# Designing a minibinder for S-adenosylmethionine decarboxylase

A protein surface built from strands and loops poses a mixed chemical problem. Backbone groups, aromatic rings and charged side chains lie close together, and a binder must compensate for the water it strips from each polar group. The target here, S-adenosylmethionine decarboxylase proenzyme from Neolewinella, presented such a surface. All structures and binding effects described here came from computation, not from measurement.

Target sequence: MPAPKSFPLPPGTKVLGRHVHLDLYECTAGILSAPADSERILNAAAHEMNATIVGSHFHAFNPHGVSGVVVIAESHLTVHTWPEHNYAAIDIFSCGDLDLDAGIKLLIAEFGARRHYLAAFDRGWVNDHSSGG

Starting binder: MEISPEELHRRAMANGLSVRVERRANGSINVTIMDEDGNPLAEAYKDEDGETYIDIDDEVYKIIQ

Structure prediction before any mutation:
Amino acid sequence: MPAPKSFPLPPGTKVLGRHVHLDLYECTAGILSAPADSERILNAAAHEMNATIVGSHFHAFNPHGVSGVVVIAESHLTVHTWPEHNYAAIDIFSCGDLDLDAGIKLLIAEFGARRHYLAAFDRGWVNDHSSGG
Amino acid sequence: MEISPEELHRRAMANGLSVRVERRANGSINVTIMDEDGNPLAEAYKDEDGETYIDIDDEVYKIIQ
């Protein structure tokens, strides 16, 4: 089956970054409760994308849930988990040349999600009026 | 077939399938539905002019009704 058409951006425009929303459903039992698991997995995803990690912070909520962030050189990854629903919400923003698909694949596999929703959006569509006309 | 990208997305979620939505700055939208191994099952694409293209096997269409 042929792939759908893609249309190039108009001349004189550029996109500054790409944002991914990744919803993970039916994750492995227990993987969403401990901040250490989320930290390990998000750090691994950053490495898989060829990102340079600047820092990270992960917080465990009472009675459940983890929220965390991994800051990378020009971007970030975030997670929030609902262990009681076996669900995790993940954001990835990249304004660099990262292998997003490799990171996404790792996240899905390591959280053991049996179903996922992924939405990817261009962000920062700007007119490149730098030609000096 | 009468499936918009939004309807494909809704039906896929209702049937426990994985979904990928890609939105470009030019307004185009691509929706892919996948099995749990990540294999594509169907795609629906709407270009910047609103023209819709769909690639779906009859067996998949029957499952997501």
């Amino acid at each position: 089956m042929p792939a759908p058409k893609s249309f190039p951006l108009p001349p004189g425009t550029k996109v500054l970054g790409r944002h991914v929303h990744l919803d993970l459903y039916e994750c492995t039992a227990g993987i969403l409760s401990a901040p250490a698991d989320s930290e390990r997995i998000l750090n691994a995803a950053a490495h898989e994308m060829n990102a340079t990690i600047v820092g990270s912070h992960f917080h465990a909520f009472n009675p459940h849930g983890v929220s965390g962030v991994v800051v990378i050189a020009e971007s970030h990854l975030t997670v929030h988990t609902w262990p009681e629903h076996n669900y995790a919400a993940i954001d990835i923003f990249s304004c660099g040349d990262l292998d997003l698909d490799a990171g996404i694949k790792l996240l899905i596999a390591e959280f053991g999600a049996r179903r996922h929703y992924l939405a990817a959006f261009d962000r920062g569509w700007v007119n490149d009026h730098s030609s000096g006309g | 077939m009468e499936i918009s990208p939004e309807e494909l997305h809704r039906r896929a979620m209702a049937n426990g399938l994985s979904v990928r939505v890609e939105r470009r700055a030019n307004g185009s939208i691509n929706v892919t539905i996948m099995d749990e191994d990540g294999n594509p099952l169907a795609e629906a694409y709407k270009d910047e002019d609103g023209e819709t293209y769909i690639d779906i096997d009859d067996e998949v269409y029957k499952i997501i009704q």

Each variant was made from the running best, initially the starting binder, and compared with it. All mutations were in the binder.

## The first strand and its surroundings

Lysine in place of Glu22, on the binder's first strand, weakened predicted binding. The mutation reversed a charge, but neither version could be placed reliably on the target, so no contact explained the loss.

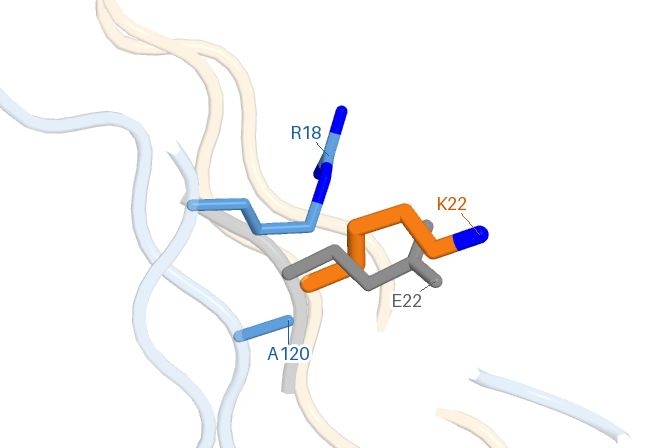
Lysine (orange) in place of Glu22 (gray), with target residues Arg18 and Ala120 in blue. Dashes in these pictures mark polar contacts in a single prediction; only those that persist from model to model count as bonds in the text.

Proline in place of Arg23, next along the strand, was also expected to hurt. Proline lacks the backbone NH that strands use for pairing, although without a dependable model of the complex this remained only a possible cause.

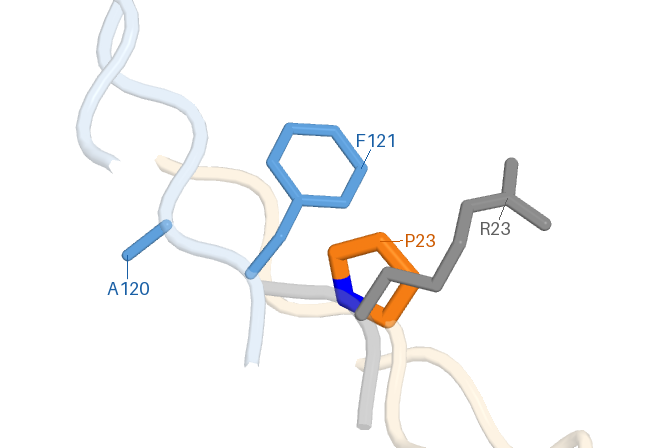
Proline in place of Arg23, with the target's Ala120 and Phe121.

With tryptophan in place of Ser18, on the same strand, the design was less likely to bind, by the model. Trading a small hydroxyl for a bulky ring left the binding arrangement uncertain, with no contacts to interpret.

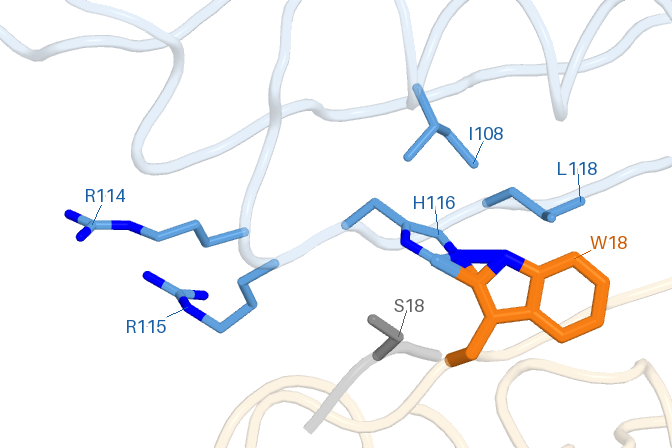
Tryptophan in place of Ser18, with target residues including Ile108, His116 and Leu118.

Asparagine in place of Ala25, in a loop, together with phenylalanine in place of Tyr45, on the third strand, gave weaker predicted binding. The binder still had no clear position, and neither mutation could be blamed separately. The starting design remained the running best.

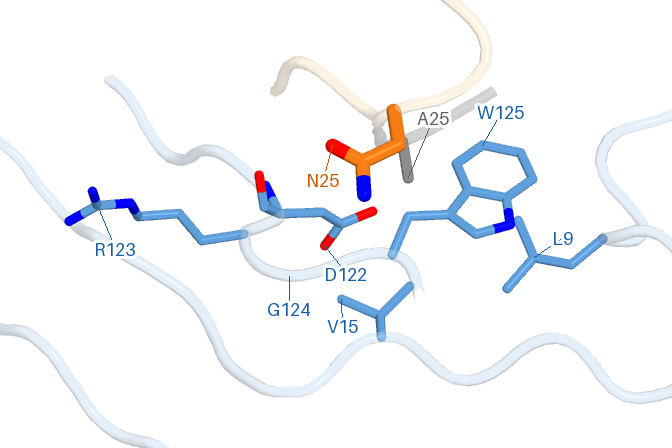
Asparagine in place of Ala25, with target residues including Val15, Asp122 and Trp125.

## The helix, the loops and the second strand

Phenylalanine in place of Met13, in the first helix, strengthened predicted binding and was carried forward. The binder now took up a defined position, with the new ring against the target's Tyr25 and Arg115. A flat, rigid ring plausibly suited these aromatic and arginine neighbours better than flexible methionine did.

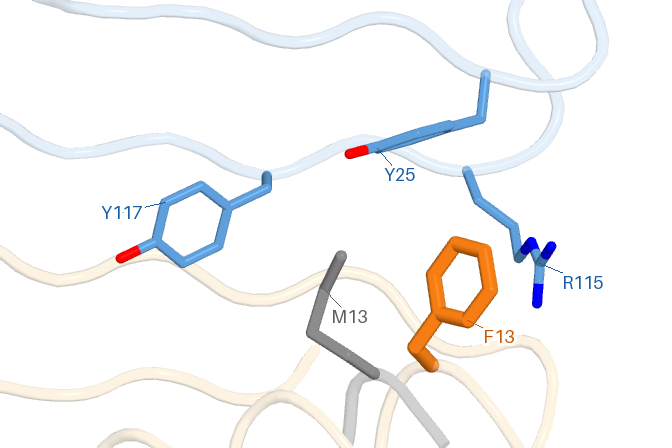
Phenylalanine in place of Met13, with the target's Tyr25, Arg115 and Tyr117.

Predicted binding fell sharply with proline in place of Leu17, in the loop before the first strand. Leucine had only grazed the target's Arg115, yet the variant lost its defined position altogether. Proline's restricted backbone may have distorted the connection between helix and strand.

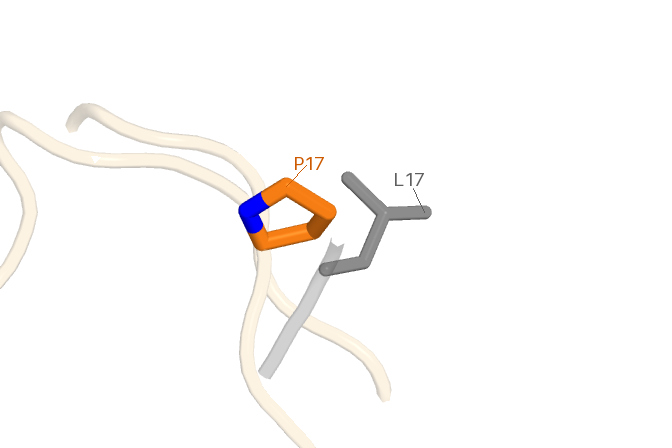
Proline in place of Leu17, with no target residue near enough to show.

Asparagine in place of Ala25, this time alone, left predicted binding about the same and was not kept. Both loop residues made a backbone hydrogen bond to the target's Asp122 and rested against Asp122 and Trp125. Asparagine also reached target Val15, and binder Glu22 gained a salt bridge to target Arg18, while binder Ser28 lost contact with target Phe7. The new contacts brought no clear net benefit.

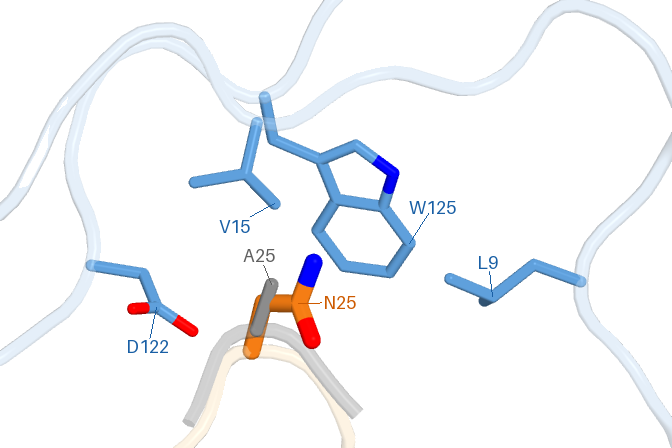
Asparagine in place of Ala25, with the target's Leu9, Val15, Asp122 and Trp125.

Aspartate in place of Asn30, on the second strand, was expected to help and joined the running best. Asparagine had brushed the target's Lys5, whereas aspartate held no persistent contact. Elsewhere, binder Glu22 formed a salt bridge with target Arg18, binder Arg23 paired its backbone with target Asp122, and binder Tyr53 met target Ala3, though binder Ser28 left target Phe7. The benefit may have come from this repositioning, or from longer-range attraction to Lys5.

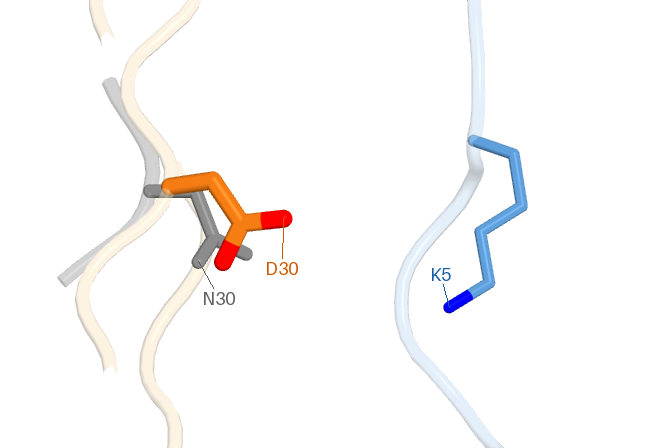
Aspartate in place of Asn30, with the target's Lys5.

## Along the target's strand and N-terminal tail

Aspartate in place of Phe13 made the design far less likely to bind, by the model. The helix residue had nestled against the target's Tyr25, Arg115 and Tyr117, with a backbone hydrogen bond to Arg115. Aspartate kept none of this, suggesting that a charge complementary to arginine could not replace a broad nonpolar surface.

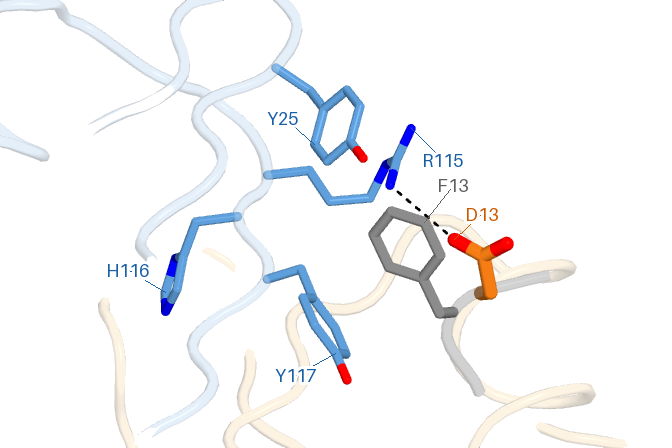
Aspartate in place of Phe13, with the target's Tyr25, Arg115, His116 and Tyr117.

Histidine in place of Arg23 gave stronger predicted binding and was retained. This first-strand position kept its backbone pairing with the target's Ala120 and Asp122, lost a backbone hydrogen bond to Arg18, and gained contact with Phe121. The new ring contact may have outweighed the losses, which included binder Arg24 against target Arg18 and binder Tyr45 against target Pro4.

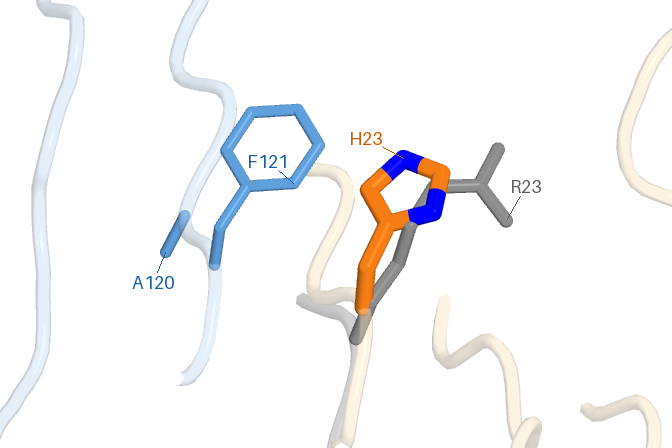
Histidine in place of Arg23, with the target's Ala120 and Phe121.

On the fourth strand, alanine in place of Tyr53 was expected to hurt badly. Tyrosine had lain against Pro2 and Ala3 in the target's tail, where alanine made no lasting contact. The binder also lost a salt bridge that Asp30 had by then formed with target Lys5, Tyr45's hydrogen bond to target Ser6, and Met34's contact with target His116. The large ring probably helped hold the tail in place.

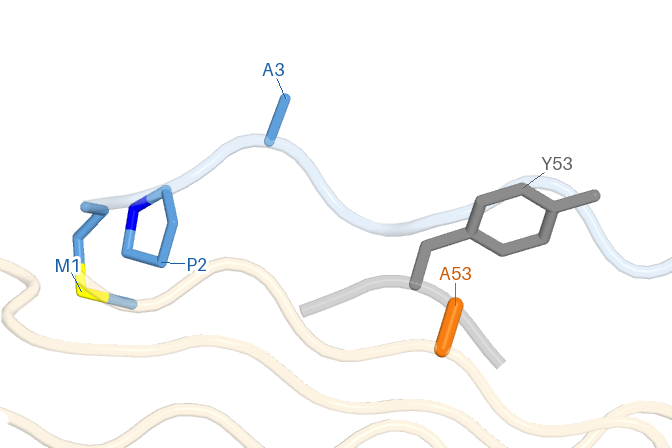
Alanine in place of Tyr53, with the target's Met1, Pro2 and Ala3.

Alanine in place of His9, in the helix, and valine in place of Ile54, on the fourth strand, together strengthened predicted binding, and both were kept. Histidine had touched and hydrogen-bonded to the target's Tyr117. Alanine scarcely reached that ring, but binder Val21 now settled against it. Position 54 had no stable target contact either way. A smaller residue at position 9 may have allowed a closer fit, though neither mutation was tested alone.

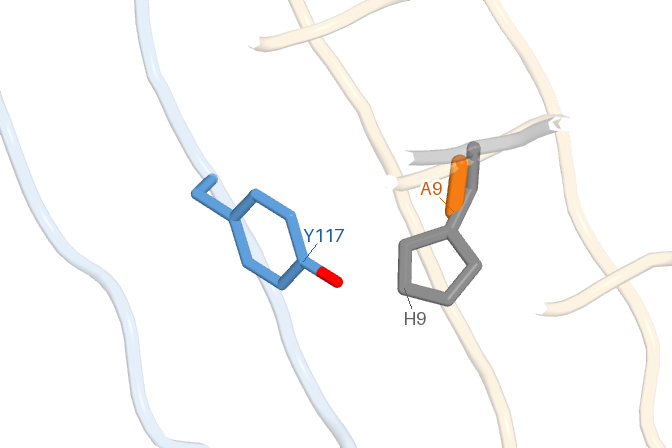
Alanine in place of His9, with the target's Tyr117.

## Around the target's Arg114 and His116

Lysine in place of Glu36, in a loop, combined with isoleucine in place of Tyr45, on the third strand, made predicted binding much weaker. Glutamate's salt bridge to the target's Arg114 gave way to a glancing contact between like charges. Tyrosine had leaned on target Lys5 and hydrogen-bonded to the Ser6 backbone, while isoleucine merely skimmed Pro4. Binder Asp30 also lost its hold on target Lys5, and binder Asn26 its hydrogen bond to target Pro8. Either mutation, or both, could have done the damage.

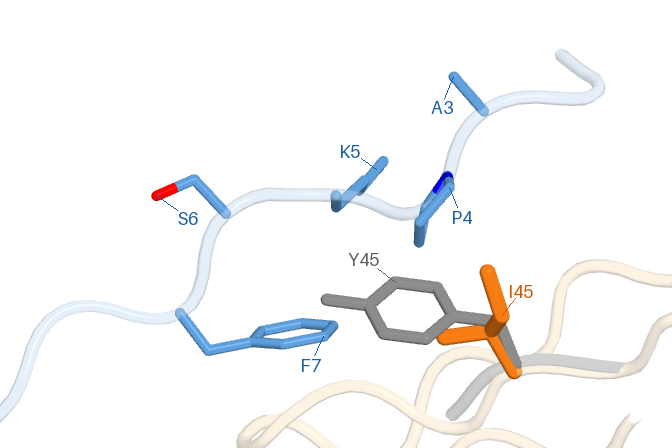
Isoleucine in place of Tyr45, with target residues including Pro4, Lys5 and Ser6.

Leucine in place of Met34, on the second strand, made little difference to predicted binding, so methionine stayed. Contact with the target's His116 became marginal, and binder Glu36 no longer pressed against target Arg114. Those close contacts apparently contributed little.

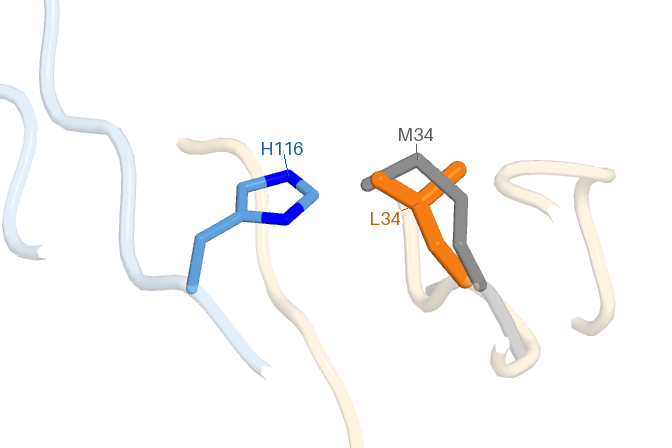
Leucine in place of Met34, with the target's His116.

Isoleucine in place of Gly38 made the design more likely to bind, by the model, and this variant became the running best. The loop glycine had made no sustained target contact, whereas isoleucine reached Ile108 on a target helix, probably burying useful nonpolar surface. Binder His23 also gained a backbone hydrogen bond to target Arg18.

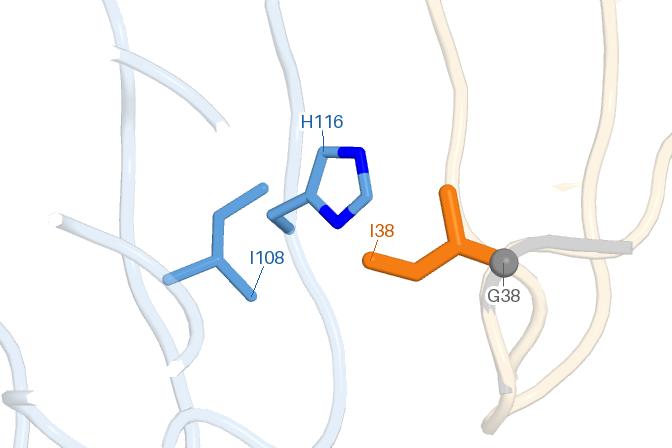
Isoleucine in place of Gly38, with the target's Ile108 and His116.

## Across the binder's sheet and helix

Lysine in place of Arg24, on the first strand, weakened predicted binding. Arginine had lain against the target's Phe7 and Arg18 and formed a salt bridge with Asp122. Lysine kept only the proximity to positively charged Arg18, and binder Asn26 lost contact with Phe7 too. Arginine's flat guanidinium group seemed to offset the repulsion in a way that lysine's amine could not.

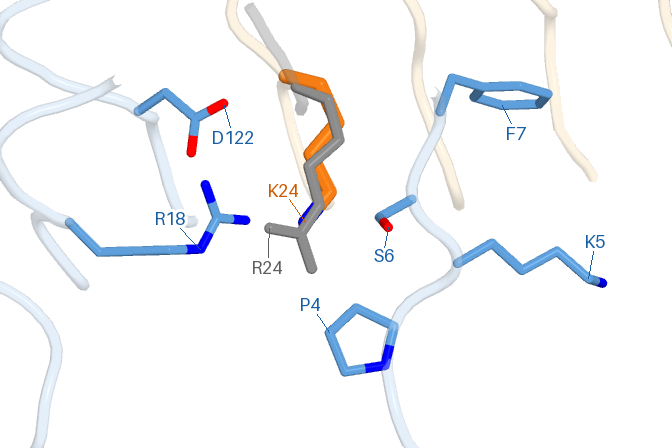
Lysine in place of Arg24, with target residues including Phe7, Arg18 and Asp122.

Predicted binding was far weaker with leucine in place of Phe13. Leucine still touched the target's Tyr117 but lost Tyr25 and Arg115. Binder His23 and Arg24 also lost contacts with target Arg18, Arg24's salt bridge to target Asp122 broke, and binder Arg20 came near the like-charged Arg18. Nonpolar character alone appeared insufficient at this helix position, as methionine had also suggested.

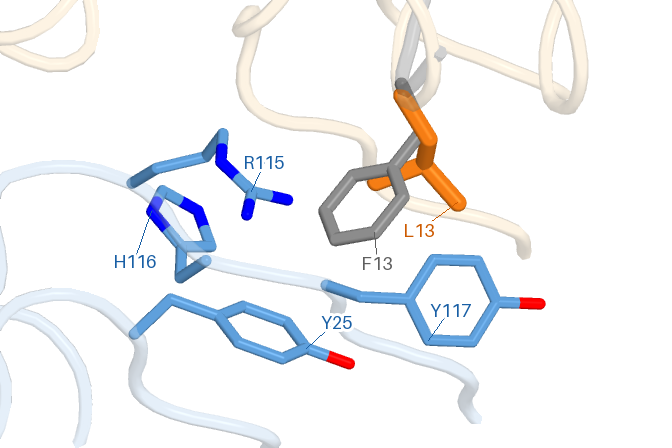
Leucine in place of Phe13, with the target's Tyr25, Arg115, His116 and Tyr117.

Threonine in place of Asp55, on the fourth strand, was expected to hurt greatly. Neither residue engaged the target consistently, so direct contacts did not explain the result. Binder Ala9 gained contact with target Tyr117, but binder His23 lost its hydrogen bond to target Arg18, and binder Arg24 slipped off target Phe7 and Arg18, hinting at an indirect shift.

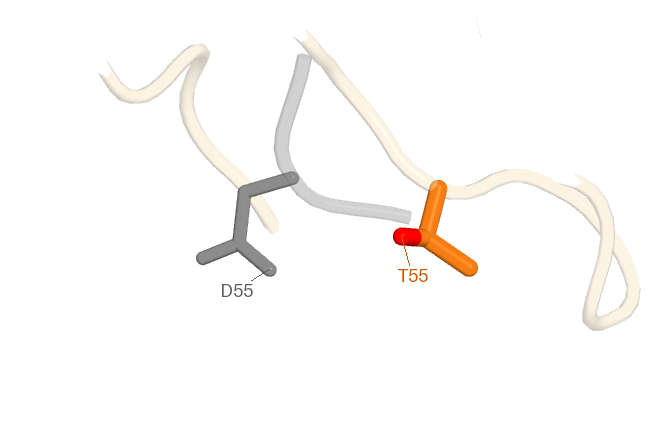
Threonine in place of Asp55, with the old binder overlaid on the new pose and no target residue near enough to show.

## What this target wants from a binder

The best design overall was the variant that introduced Ile38, which also carried Ala9, Phe13, His23, Asp30 and Val54. Its predicted binding was far stronger than the starting binder's, and its interface was modelled with confidence.

Final binder: MEISPEELARRAFANGLSVRVEHRANGSIDVTIMDEDINPLAEAYKDEDGETYVDIDDEVYKIIQ

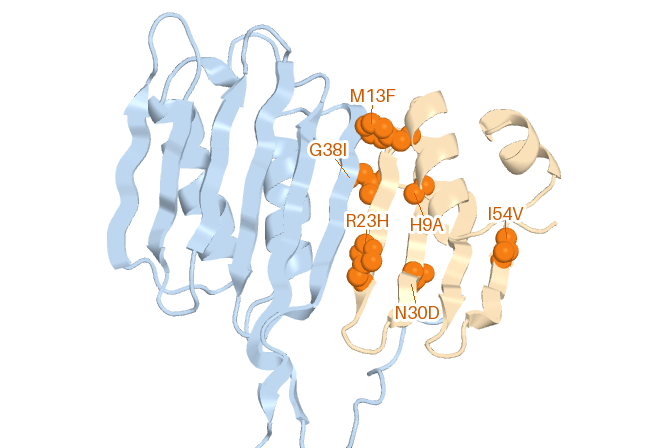
The final complex, with the target in pale blue, the binder in pale orange and side chains that differ from the start as orange spheres.

The predictions favored a binder strand whose backbone, at Val19, Val21 and His23, paired with the target strand from His116 to Asp122. Around it, they favored an aromatic ring at binder position 13 against target Tyr25, Arg115 and Tyr117, histidine at 23 against target Phe121, and a nonpolar side chain at 38 against target Ile108.

They also preferred arginine at binder position 24, between target Phe7, Arg18 and Asp122, a large ring at 53 for the target's tail, and aspartate at 30. The final model added salt bridges from binder Arg20, Glu22 and Glu36 to target Asp101, Arg18 and Arg114, respectively.

By the model, the choices to avoid were proline in or just before the pairing strand, removal of the rings at 13 or 53, lysine at 24, and lysine at 36 combined with isoleucine at 45. Aspartate at 55 was also strongly favored over threonine, even without a direct hold on the target.